The starting nanobody is modelled against a bacterial nucleotidyltransferase domain-containing protein, with all three CDRs and a little of the framework touching the target. All structures and binding effects here are computed predictions, and none has been measured.

Target sequence: MPRAATPLGEKDFLRGPDSSVPRGSVPIEDVYRQIAEFAREAGARRVILFGSRARGTNRPKSDIDLAIEGCPDFYALYDRLQDELWSLLELDIVNLDGHVSDELRREIARDGKVLYESEDA

Starting nanobody: EVQLVESGGGLVQPGGSLRLSCAASGFTVIASFVGWFRQAPGQEREFVAAISLFGSTTDYSDSAEGRFTISRDNAKNTVYLQMNSLKPEDTGVYFCARARGPRGEGVKYVWGQGTQVTVSS

Here is the predicted structure of the unmutated complex.
């Protein structure tokens, strides 16, 4: 009798042979929406996209550059983004509540696109 | 607590139709990759269909393509599988699953308990 092959928990993997769940084909706009949802659940005040994607000069494989402000547990949000985001693109994540150079702050202020901002602002 | 509860299974004759429901709690289906899998006796669990976060893409196994349709009702936080032109080889337990994203060790699933579909003359 075959055991119910129950790949329960965190060991479950990609679907079976010929599986083609398109990890990198989710539209970038849906990835941004997911970032916003994670930020809302984490209680962050604001999440800002910056860098080439915010300027519109990016290549398809360019990193996603994020600046996070007012997050009660920044590392929990950071880990969730790295673990659960539906994208294989590299994430460069900056904590605006930490040490950030004046030049980088100016870049974010100049080019940034707000992906999420809490309603209390 | 993430939970997935499948329903709508039953006994149906070949050529018939069933609609399976996957009621989710503890997460928002619109912001998640949700899929359907099935397992026949003595077989490994196999992919049937998936719907991407925000509904931008759907994917089907070769056996499901053209006969099954995955959809989502965001107000009810529920994912559906419409199964038409059912065949005896579609018999099995159908599981709904939430995928946690492709990063790290690959896609991981949280599974529901399953609902039985039996197609016999």

Numbering runs sequentially along each chain, with no antibody scheme. The binder's F33, L53, A99, P102 and V107 gather around target W86. Binder L53 and F54 rest on the target helix carrying D30, R33 and Q34, while R103 in CDR3 hydrogen-bonds to the target backbone at Q82, S87 and L89.

## Round 1: Y109H

Y109, in CDR3, lies against target F13. With histidine there, predicted binding is about the same, so tyrosine stays. The pose shifts, the histidine only grazes target S19, and binder R100 loses its salt bridge to target E84. That suggests the original aromatic contact is dispensable.

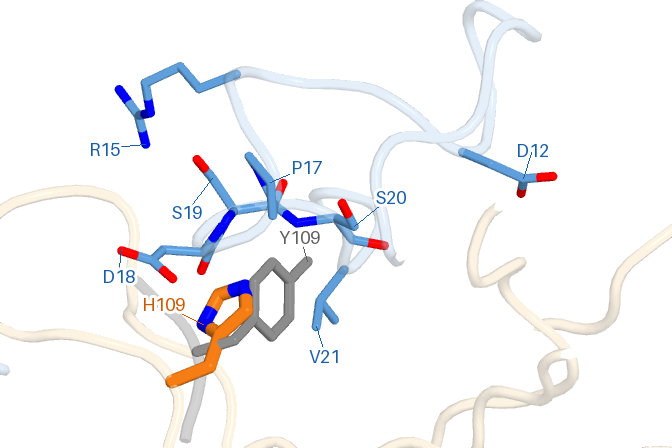
Y109H near target R15, S19 and V21, with the old side chain in gray, the new one in orange and target residues in blue. In every panel, a dashed line is a polar contact in that particular model; the description keeps to bonds found in a majority of the models.

## Round 2: F33E

This mutation puts an acid in place of a CDR1 ring that touches target W86. It is expected to make little difference and is not kept. In a shifted pose, glutamate still meets W86, so that contact apparently does not require a ring.

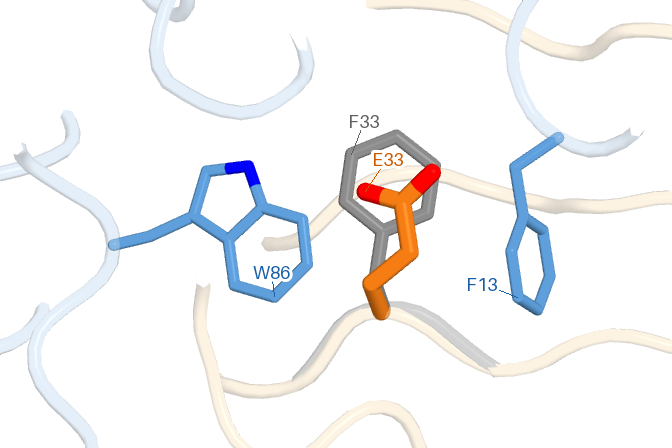
F33E beside target F13 and W86, with the old binder overlaid on the new pose.

## Round 3: S32Y

S32, also in CDR1, has no consistent contact with the target. The tyrosine variant is predicted to bind better and becomes the current lead. Its ring sits against target F38 and E84, and it hydrogen-bonds to R80 and E84, probably filling space that serine cannot reach. The pose also moves, separating binder R98 from the like-charged target R80 but breaking binder R100's salt bridge.

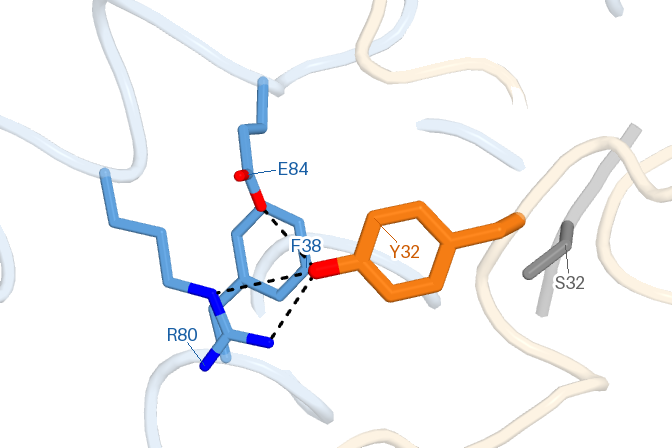
S32Y with target F38, R80 and E84.

## Round 4: G101P and G104D

Of these CDR3 glycines, G101 brushes target D83, E84 and W86, while G104 has no regular partner. Replacing both leaves predicted binding essentially level, and neither mutation is kept. Proline settles against target E84 and W86, and the aspartate stays unengaged. The shifted binder gains packing on target F13 but loses contacts with L88 and L89, so the changes may cancel.

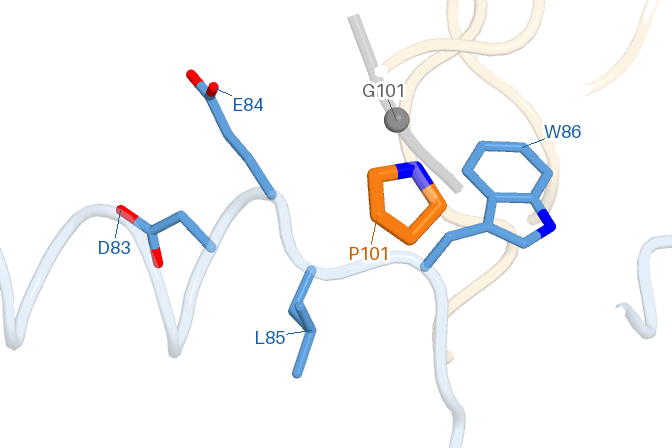
G101P alongside target D83, E84, L85 and W86.

## Round 5: L53D

L53, in CDR2, nestles among target V26, D30, Q34 and W86. Aspartate brings a large predicted loss, so leucine stays. The variant cannot be placed reliably on the target. A likely reason is that it buries a charge against hydrophobic side chains, right beside the target's acidic D30.

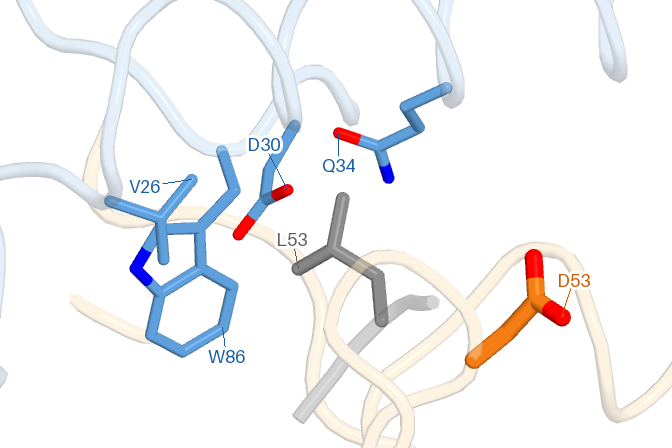
L53D among target V26, D30, Q34 and W86.

## Round 6: L53W and F54Q

Here the same leucine grows to tryptophan, while F54, which lies across target D30, R33 and Q34, becomes glutamine. The pair is predicted to bind far worse and is dropped. There is no trustworthy pose to inspect. Crowding at binder position 53, loss of the ring at 54, or both could be responsible.

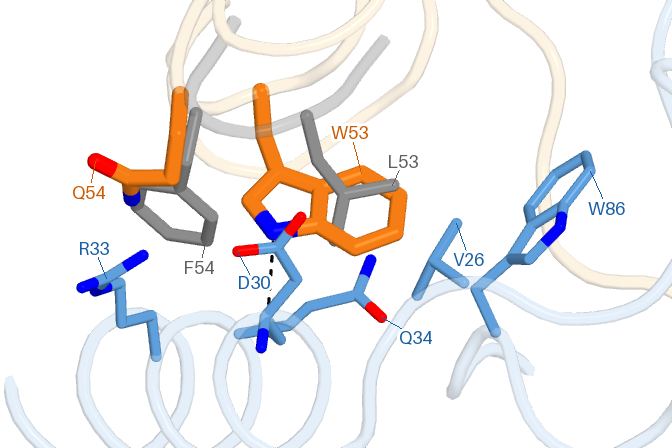
L53W and F54Q with target V26, D30, R33, Q34 and W86.

## Round 7: F54H

Now F54 changes alone, presenting histidine to the same stretch of target helix. This is expected to hurt badly, and the current lead stands. No dependable binding arrangement emerges. Histidine is aromatic but smaller and more polar, and may cover the helix's nonpolar atoms poorly.

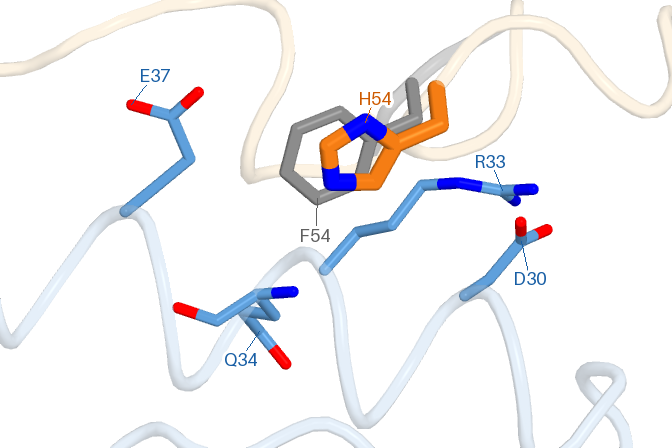
F54H next to target D30, R33, Q34 and E37.

## Round 8: F54S

Serine removes the ring that covers target D30, R33 and Q34. The predicted loss is large, and phenylalanine is retained. The pose is again uncertain, but a short polar side chain presumably cannot replace that broad packing surface.

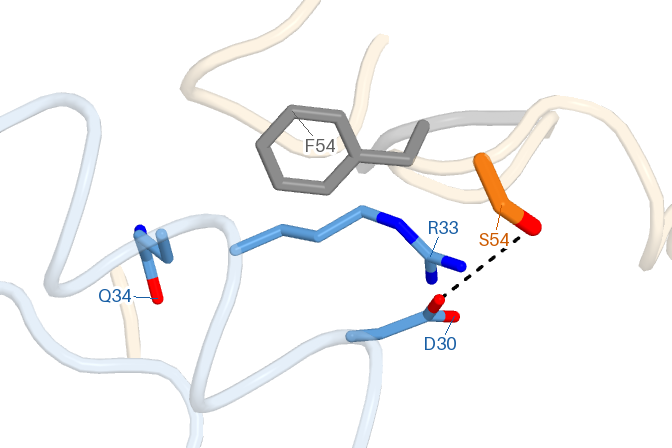
F54S facing target D30, R33 and Q34.

## Round 9: S52Y and K108R

In the current lead, neither S52 in CDR2 nor K108 in CDR3 holds a lasting target contact. Together the mutations give a predicted gain, and both are carried forward.

Y52 lies against target G24, V26 and W86 and hydrogen-bonds to the G24 backbone, while R108 reaches target F13 and L14. As the pose adjusts, binder F47 and D59 meet target P22 and binder R100 regains its salt bridge, though L53 leaves target D30. The added packing plausibly helps, but neither mutation can be credited alone.

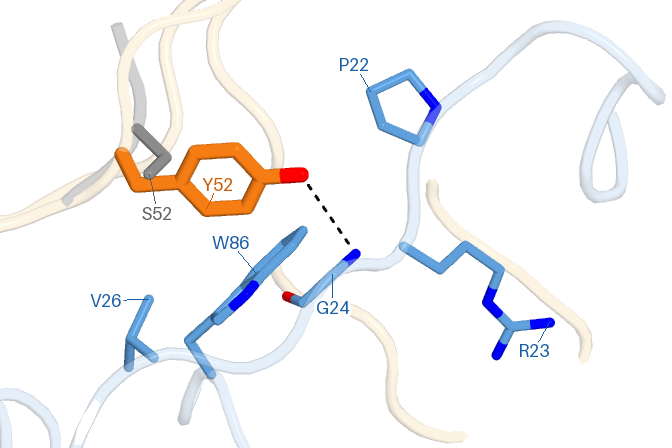
S52Y with target P22, G24, V26 and W86.

## Round 10: F33R and R103Q

Binder F33 now touches target P22 and W86. Binder R103 bonds to the backbone of target Q82, S87 and L89 and leans on L85 and L91. The double mutant is predicted to bind about as well, and is not adopted.

The new arginine keeps the W86 contact and hydrogen-bonds to the P22 backbone, whereas the glutamine merely rests on target L88. The contacts do not explain why losing R103's network costs so little.

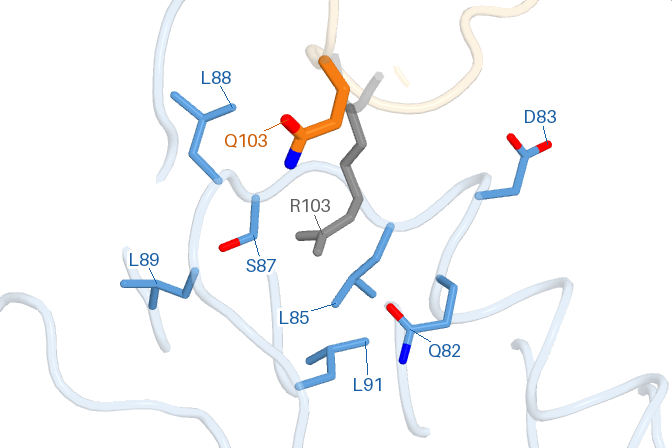
R103Q near target Q82, S87, L88 and L89.

## Round 11: I30E

Binder I30, in CDR1, has no stable partner on the target. Glutamate is expected to help and joins the current lead. It forms a salt bridge with target R33, so the likely benefit is a complementary charge where a hydrophobic side chain sat unused.

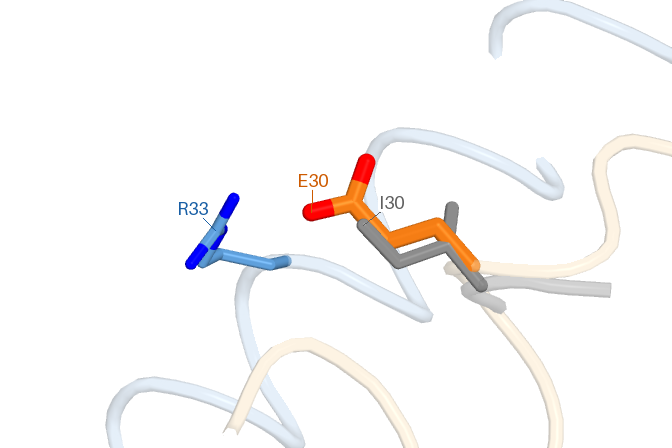
Binder mutation I30E and target R33.

## Round 12: F54R

F54 still covers target D30, R33 and Q34. With arginine in its place, the design is predicted to bind much worse and is set aside. No convincing pose results. Repulsion from target R33 may contribute, but the simpler inference across all the substitutions here is that the site prefers a nonpolar ring.

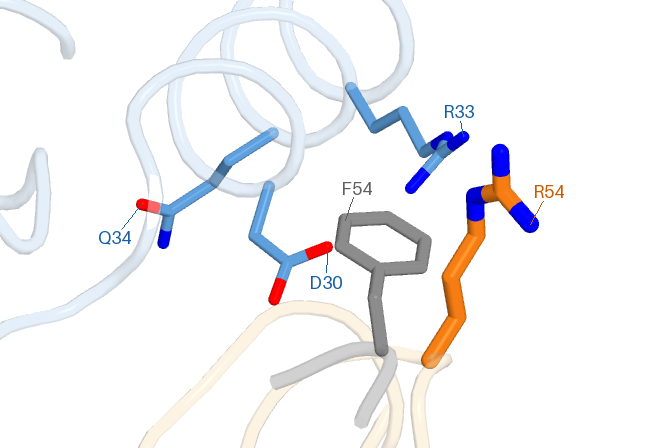
F54R beside target D30, R33 and Q34.

## Round 13: Y109P

By now Y109 only skims target D12, F13 and V21. Proline produces a large predicted loss and is rejected. It makes no lasting contact, and in the altered pose binder F33 and F47 leave target P22 while Y52 loses its hydrogen bond to target G24. Since histidine was tolerated in the starting design, the trouble is probably proline's backbone constraint at the base of CDR3.

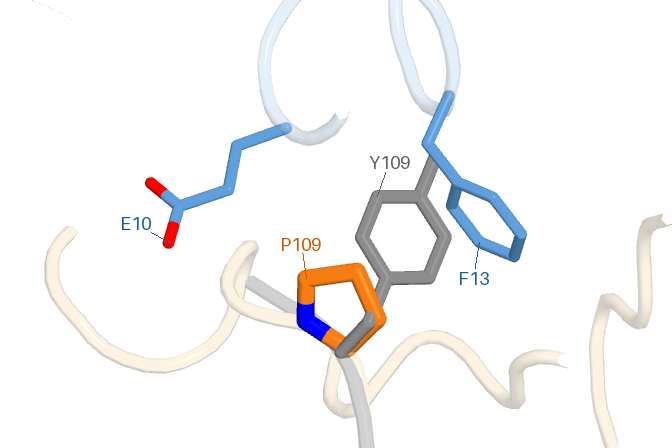
Y109P with target E10 and F13, the old binder superimposed on the new pose.

## Round 14: P102Y

P102, in CDR3, contacts target W86, S87 and L88, and its backbone hydrogen-bonds to target R23. The tyrosine version is predicted to bind better and takes over as the current lead.

Y102 preserves those contacts, adds packing against target R23 and L85, and gains hydrogen bonds with the backbones of R23 and D83. In the shifted pose, binder R103 also pairs backbone to backbone with D83, although R100's bridge to target E84 goes. Both the larger ring and a freer backbone may help, since proline has no amide hydrogen to donate.

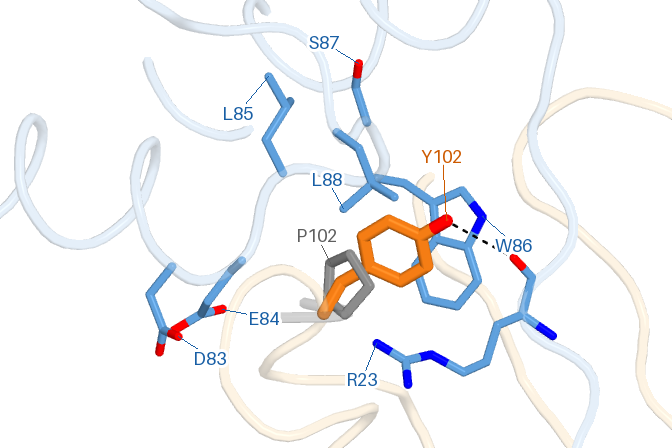
P102Y among target R23, D83, L85, W86 and L88.

## Round 15: G106R

G106, in CDR3, makes only glancing contact with target R23. Arginine brings no clear predicted change, so glycine remains. The new side chain rests on target F13, and the backbone of binder E105 bonds to target R23. These additions may simply offset the cost of ordering a long side chain.

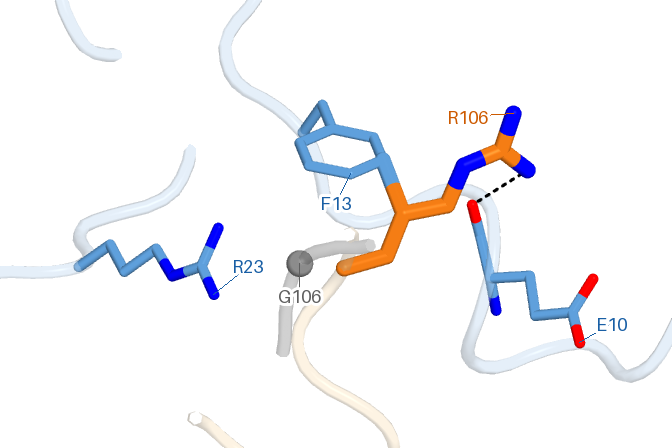
G106R near target E10, F13 and R23, with the old binder laid over the new pose.

## Round 16: G104K and E105I

In CDR3, G104 lightly touches target R23 and D83, and E105 has no persistent contact. The pair is expected to be roughly neutral and is left out. Lysine lies against target D83 without forming a salt bridge, and isoleucine just grazes target R15. The framework picks up target P17 while binder F37 loses target L14, perhaps an even trade.

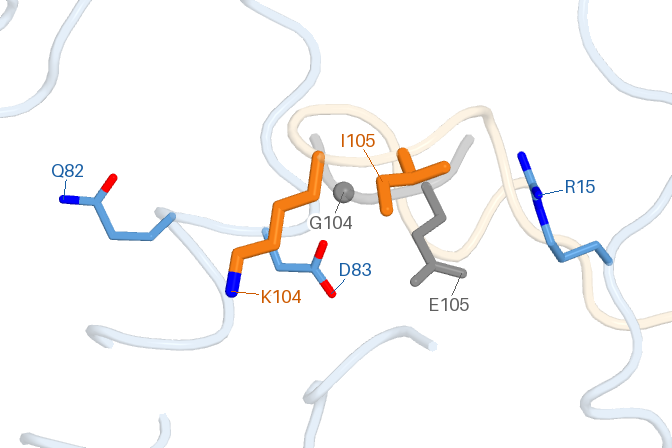
G104K and E105I with target R15, Q82 and D83.

## The resulting design

The best design is the one from round 14, carrying I30E, S32Y, S52Y, P102Y and K108R. It is predicted to bind far better than the start, and its interface is modelled with confidence.

Final sequence: EVQLVESGGGLVQPGGSLRLSCAASGFTVEAYFVGWFRQAPGQEREFVAAIYLFGSTTDYSDSAEGRFTISRDNAKNTVYLQMNSLKPEDTGVYFCARARGYRGEGVRYVWGQGTQVTVSS

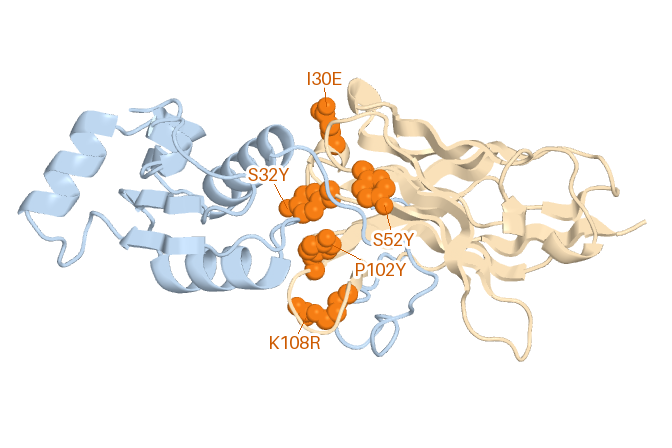
The whole final complex, with the target in pale blue, the binder in pale orange and side chains that differ from the start as orange spheres.

## What this target wants

The predictions favor a hydrophobic anchor in CDR2, with L53 against target V26 and W86 and F54 across the helix at D30, R33 and Q34. Around it they favor tyrosines that both pack and hydrogen-bond: Y32 by target F38 and R80, Y102 between target R23 and the W86 loop, and Y52 by target G24, though Y52 was only tested together with R108. An acid at binder position 30 is also favored, but its salt bridge to target R33 is not a steady feature of the final model.

Binder positions 33, 101 and 103 to 106 accept the mutations tried with no predicted gain, so extra contacts alone are a poor guide. The changes to avoid, by these predictions, are an acid at binder position 53, a polar or charged replacement for F54, and proline at 109.